Q: What surface does this 66-residue minibinder cover on its target, the lasso peptide biosynthesis B2 protein from Acidicapsa?

Target: MRDLLLFLEAYARLIGHDLFLSKNGLAALHGAIKRYPLRSRRRQSISIEHMSYLVDLACAFYPKRAMCLQRSAVLVKMLRRHGVPALLVIGAQKLPFRAHAWVEVEGKIINDRLALRETFLVMEVC

Starting binder: NKEDKEEILELLDELFQFEDGPKIVKKLKKAFKENKDDFSDESMEELIIILKFLVFFYKEEKEKNQ

Co-folded model of the target and the binder:
Amino acid sequence: MRDLLLFLEAYARLIGHDLFLSKNGLAALHGAIKRYPLRSRRRQSISIEHMSYLVDLACAFYPKRAMCLQRSAVLVKMLRRHGVPALLVIGAQKLPFRAHAWVEVEGKIINDRLALRETFLVMEVC
Amino acid sequence: NKEDKEEILELLDELFQFEDGPKIVKKLKKAFKENKDDFSDESMEELIIILKFLVFFYKEEKEKNQ
């Protein structure tokens, strides 16, 4: 039951992200994420890693490809709603050249490889 | 493809115009030019979206400070 509710929340937030972009444009996204509030820690019975898994599962059922920015923005908002102080991190790697978005909690990467920090330079945090 | 590579270069040039961007963007532009053959089409899509996200944010910040 709890996993289903969290999955449905993640799926709804994927839809909400696309609707937000359609209505407000990509320019407003940074501020929306930065302003999204951290809730009190009353609902932290699900591990951070498990919540990340449920977001990934929701992305697998989503009818379009949810790219790293969308996946990470959804996870950040969901973690904050559940009392976890998550940050959206934007970084770039020189060789090979890559840009990527991921989620960090207390300086730890949550939804991607730990080795990202060895090769990516942080460009923005929100 | 060639159109995506041109868009990426244009987005990087726009980022270069911002005060906080020149150091890292110059390095990124050089790295992109040196590694342009290593990109998949999927990697370019993600790159374009992330660069647009940053460009739009910095444009909004510049307009707010004017």

A: A largely hydrophobic one. The binder's third helix lies across the target's helical L26, H30 and L69, loop residue M67, and strand residues I90, A99 and M123. Its second helix and the following loop meet the target loop carrying F97. All structures and binding effects here are computed predictions, not measurements.

Q: Would L54W be a step backward?

A: Yes, predicted binding worsens. L54, in the binder's third helix, rests against target I90, M123 and E124. With tryptophan, no reliable bound arrangement emerges, perhaps because the double ring needs too much room.

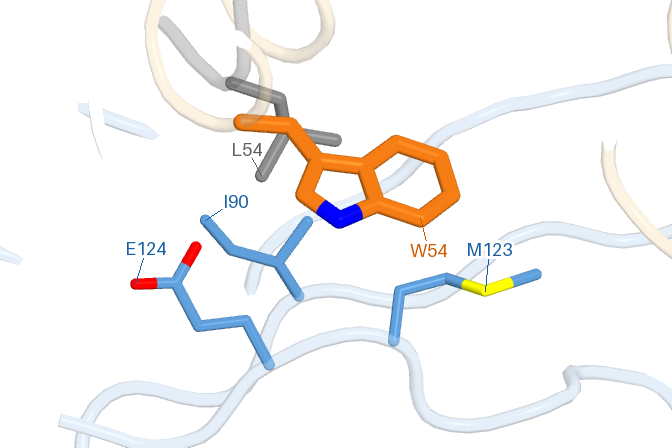
L54W beside target I90, M123 and E124, with the old side chain gray, the new one orange and target residues blue. These views use one predicted model apiece and draw its polar contacts as dashes; the text goes by what most predictions agree on, which may be fewer bonds.

Q: With E46F, would you call the binder stronger or weaker?

A: Weaker, by prediction. This third-helix glutamate touches target M67 and hydrogen-bonds to the backbone of C68. Phenylalanine cannot make that bond, and the binder's placement becomes uncertain.

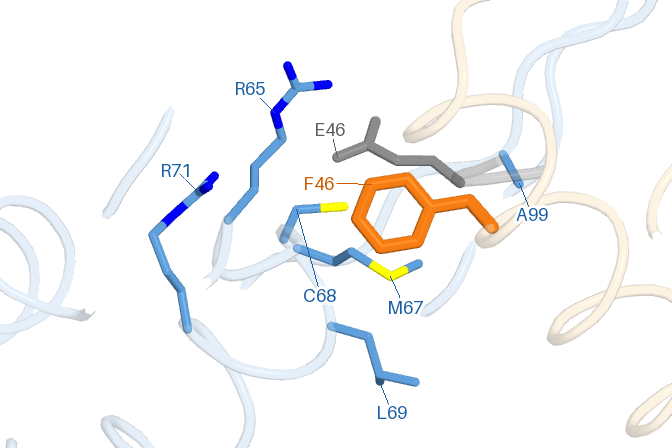
E46F near target M67, C68 and R71.

Q: Is the I50W design a stronger binder than the best design so far?

A: No, it is modelled as weaker. I50 sits mid-interface on the third helix, against target A99 and H100. Tryptophan yields no dependable complex, which suggests crowding.

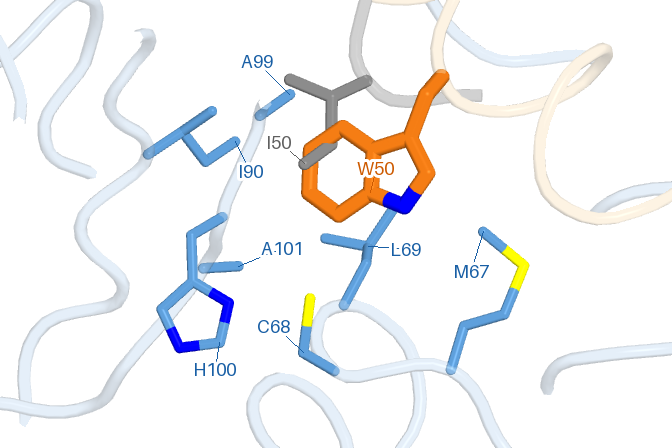
I50W among target L69, I90, A99 and H100.

Q: What's the likely effect of F32L with E46R?

A: A predicted loss in binding, with no convincing placement. The binder gives up a second-helix ring against target F97 and reverses the charge beside target C68. Either change could be responsible.

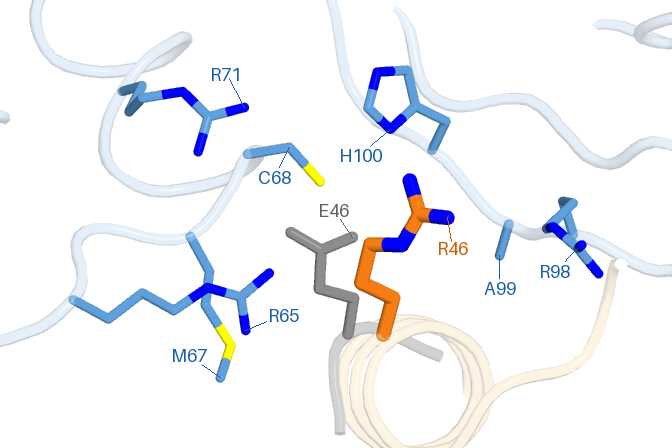
E46R, overlaid on the earlier design's pose, near target R65, C68 and R71.

Q: Does L28F with F57H weaken or strengthen the grip?

A: It strengthens the predicted grip, and both changes carry forward. In the second helix, F28 keeps leucine's target partners, A92, F97 and M123, possibly filling the space better. In the third, H57 hydrogen-bonds to target H30 and E124, where phenylalanine only leans on H30. Binder Y58 also gains a bond to the target's M123 backbone.

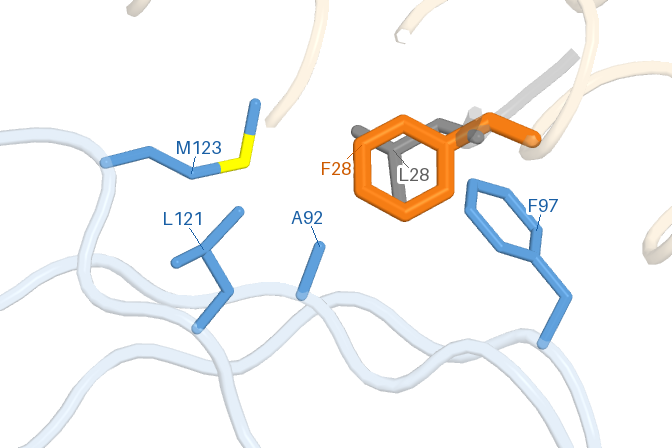
L28F among target A92, F97 and M123.

Q: Would I49E with H57I set the binder back?

A: No, the prediction is more like standing still, so neither is kept. On the third helix, E49 retains target M67 and adds L69. I57 still touches target H30 and E124 without hydrogen bonds, while binder E60 gains one to H30, perhaps compensating.

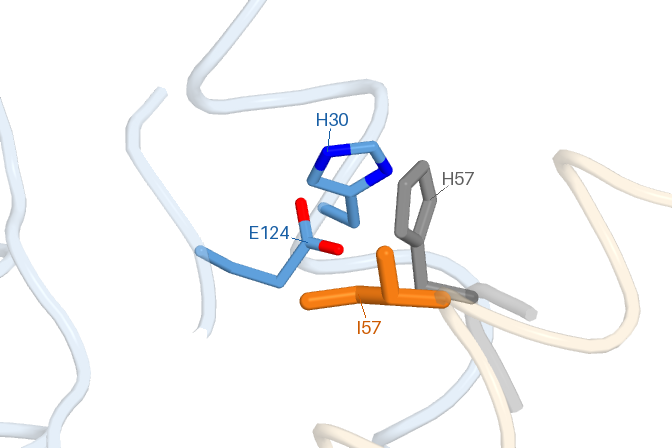
H57I beside target H30 and E124.

Q: If F39Y is made, is the result stronger or weaker?

A: Much stronger in the prediction, making this the best design so far. The binder's loop ring still lies against target F97, and now also hydrogen-bonds to its backbone. The added hydroxyl plausibly anchors that loop. Binder L12 comes into contact with F97 too.

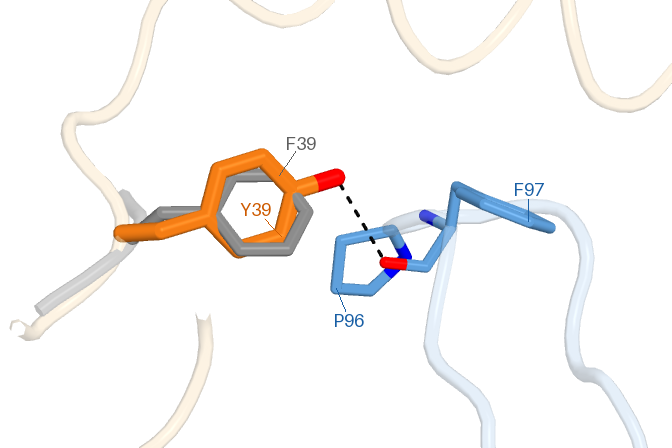
F39Y next to target P96 and F97.

Q: Does F53Y with H57V bind more strongly than the best design so far?

A: No, it is computed as equivalent and is set aside. On the third helix, Y53 keeps target L29, H30, L69 and I90, adds L26 and hydrogen-bonds to H30. V57 loses histidine's bonds to target H30 and E124, so the effects may cancel.

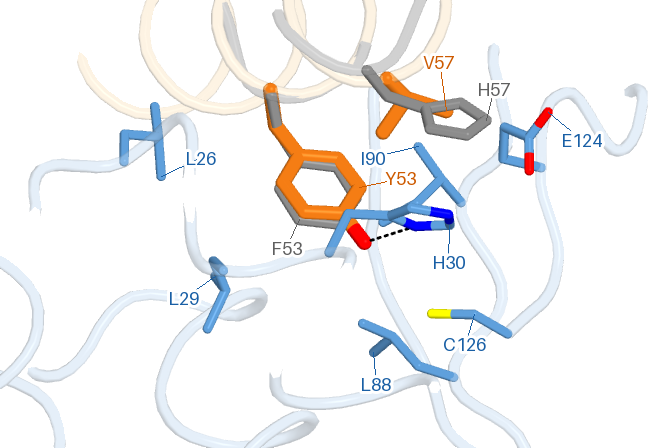
F53Y and H57V near target L26, H30, I90 and E124.

Q: What should I expect from F32V?

A: A predicted loss in binding. Valine still reaches target F97 from the second helix, but probably covers less of that ring than phenylalanine does.

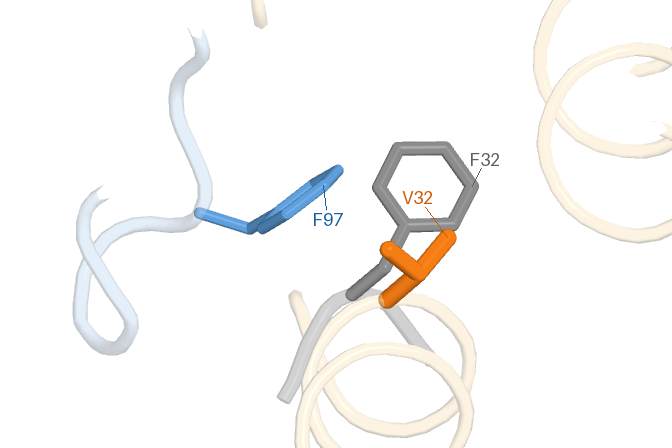
F32V beside target F97.

Q: Do L12Q and N35D together loosen or tighten the grip?

A: They greatly loosen the modelled grip, leaving no trustworthy placement. L12, in the binder's first helix, touches target F97, while its loop residue N35 has no steady partner. Added polarity and charge near a hydrophobic ring may be costly, though the changes cannot be separated.

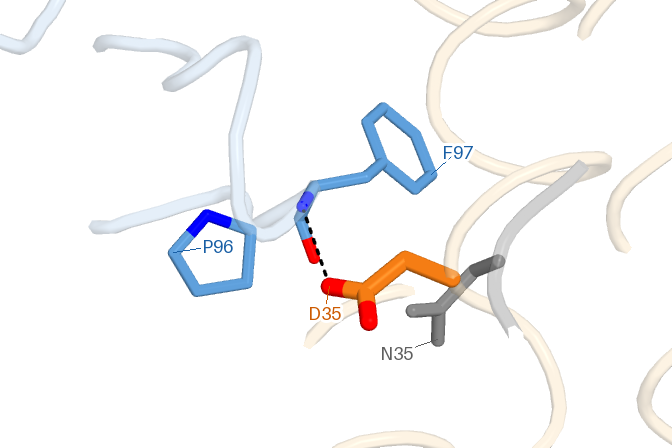
N35D near target P96 and F97.

Q: Would L47A with F53Y be a step backward?

A: Yes, computed binding worsens. Shortening third-helix L47 keeps target F97 but loses A99, and binder L12 also leaves F97. Y53 trades target L29 for L88 and C126. Since F53Y is tolerated alongside H57V, alanine is the likelier cause, though that is unproven.

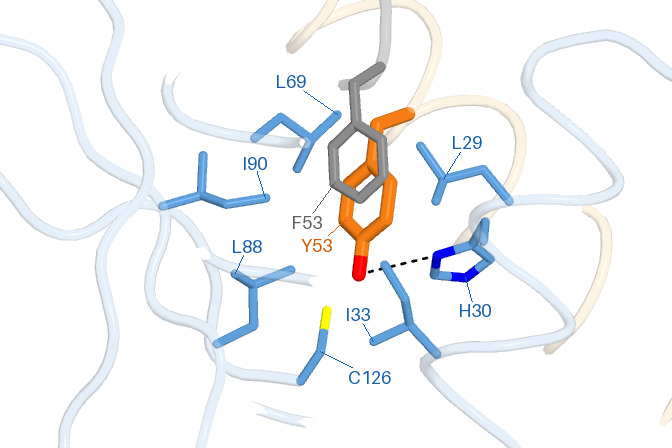
F53Y among target H30, L69, L88, I90 and C126.

Q: Would you call the binder stronger or weaker after F28L?

A: Weaker, as predicted here. The restored leucine touches target A92, K94 and F97 but misses M123, which phenylalanine reaches. This isolates the larger ring's value in the present design.

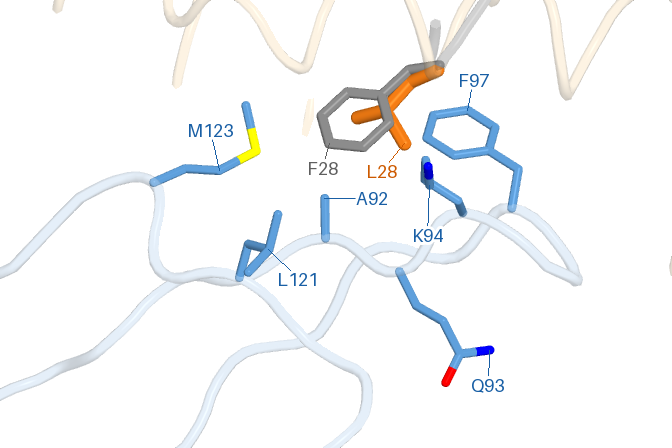
F28L among target A92, K94, F97 and M123.

Q: Is A31E with F53L stronger than the best design so far?

A: No, it is predicted to be far weaker, with no settled binding position. A charged side chain replaces the second-helix alanine against target K94, and the ring against target L29, H30, L69 and I90 disappears. Lost hydrophobic packing or crowding by glutamate could each contribute.

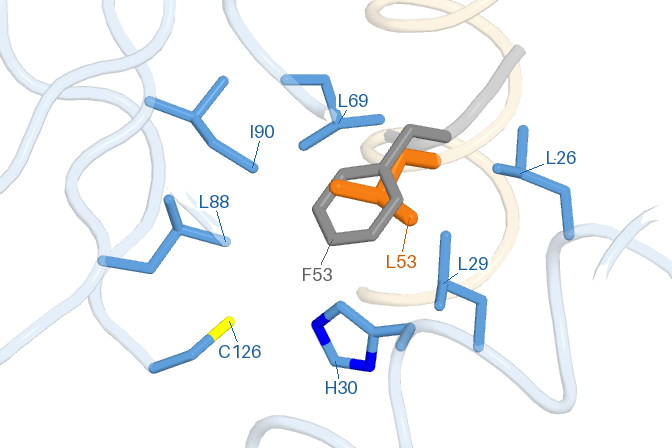
F53L among target L29, H30, L69 and I90.

Q: What's the likely effect of E42Y?

A: A large predicted loss, and the binder cannot be placed reliably. E42, early in its third helix, lies against target R65. Removing a negative charge beside arginine may matter, although that contact alone hardly explains so large a drop.

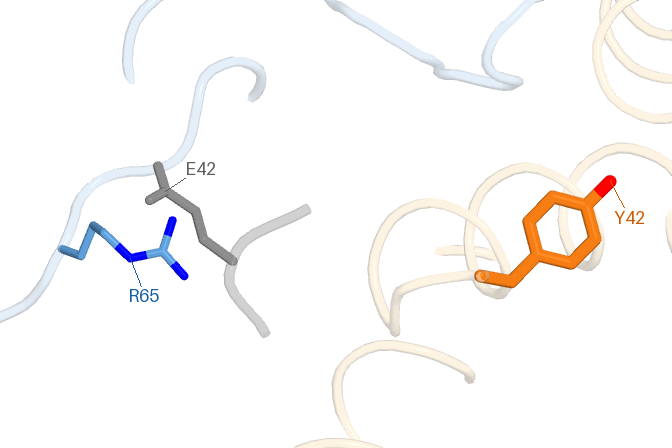
E42Y, overlaid on the earlier design's pose, beside target R65.

Q: Does L12I with L54Y weaken or strengthen the hold?

A: It weakens the computed hold greatly. I12 still meets target F97, while Y54 keeps target M123 and E124 but loses I90. Binder F32 leaves F97, and E46 loses its bond to target C68. As with tryptophan, a bulky ring at 54 may fit poorly, though L12I could share the blame.

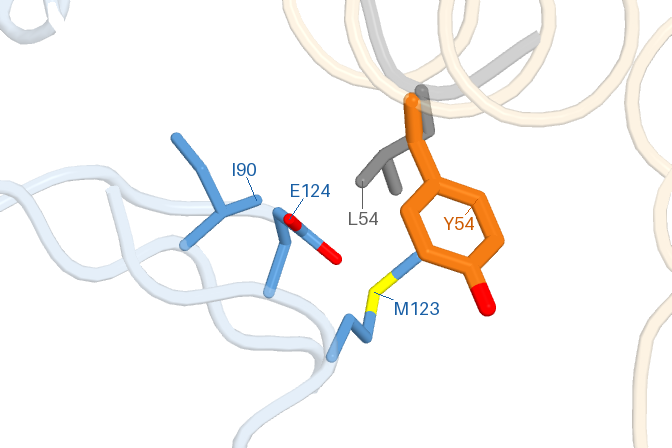
L54Y beside target I90, M123 and E124.

Q: Would I49L with F53M be a setback?

A: Yes, modelled binding worsens. L49 exchanges target M67 for L26 and L69. M53 stays on the hydrophobic patch and adds target L26 but loses H30. Both remain nonpolar, so shape presumably matters.

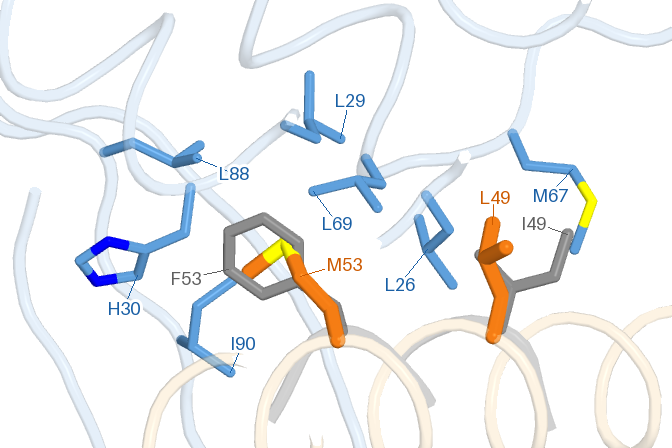
F53M and I49L near target L26, H30, M67 and L69.

Q: With K27G and N35Y, is the binder stronger or weaker?

A: Neither; predicted binding is comparable, and the pair is not kept. In the second helix, glycine nearly gives up lysine's contact with target K94, while Y35 gains one with target P96. These may offset each other, or both matter little.

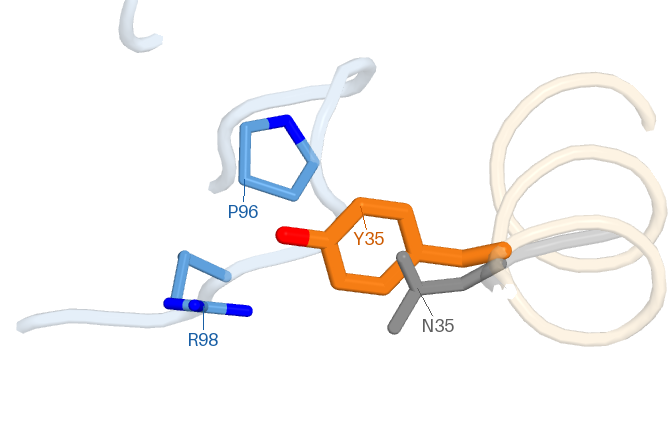
N35Y near target P96 and R98.

Q: Which design is best overall?

A: The one carrying L28F, F39Y and F57H. It is predicted to bind far better than the start, with moderate confidence in its interface.

Its sequence: NKEDKEEILELLDELFQFEDGPKIVKKFKKAFKENKDDYSDESMEELIIILKFLVFHYKEEKEKNQ

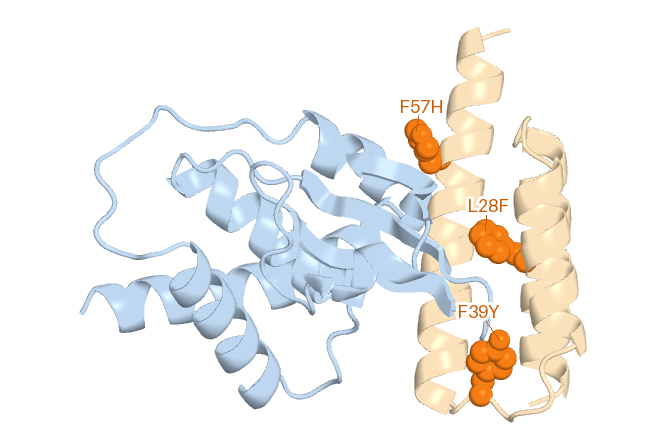
The whole final complex, with the target pale blue, the binder pale orange and side chains that differ from the start as orange spheres.

Q: What does this target want from a binder?

A: The predictions favor surrounding target F97 with hydrophobic side chains: leucines at binder positions 12 and 47, phenylalanines at 28 and 32, and a tyrosine at 39 that also bonds to the target backbone. Single changes support each of those rings.

Along the third helix, they favor glutamates at 42 and 46, facing target R65 and the C68 backbone, and medium-sized aliphatic side chains at 50 and 54. A ring seems preferred at 53, though that evidence comes from paired changes. Histidine at 57 offers hydrogen bonds, but isoleucine and valine are tolerated in the pairs tried.

They disfavor bulky rings at 50 and 54, aromatic replacements for those glutamates, and smaller side chains around target F97.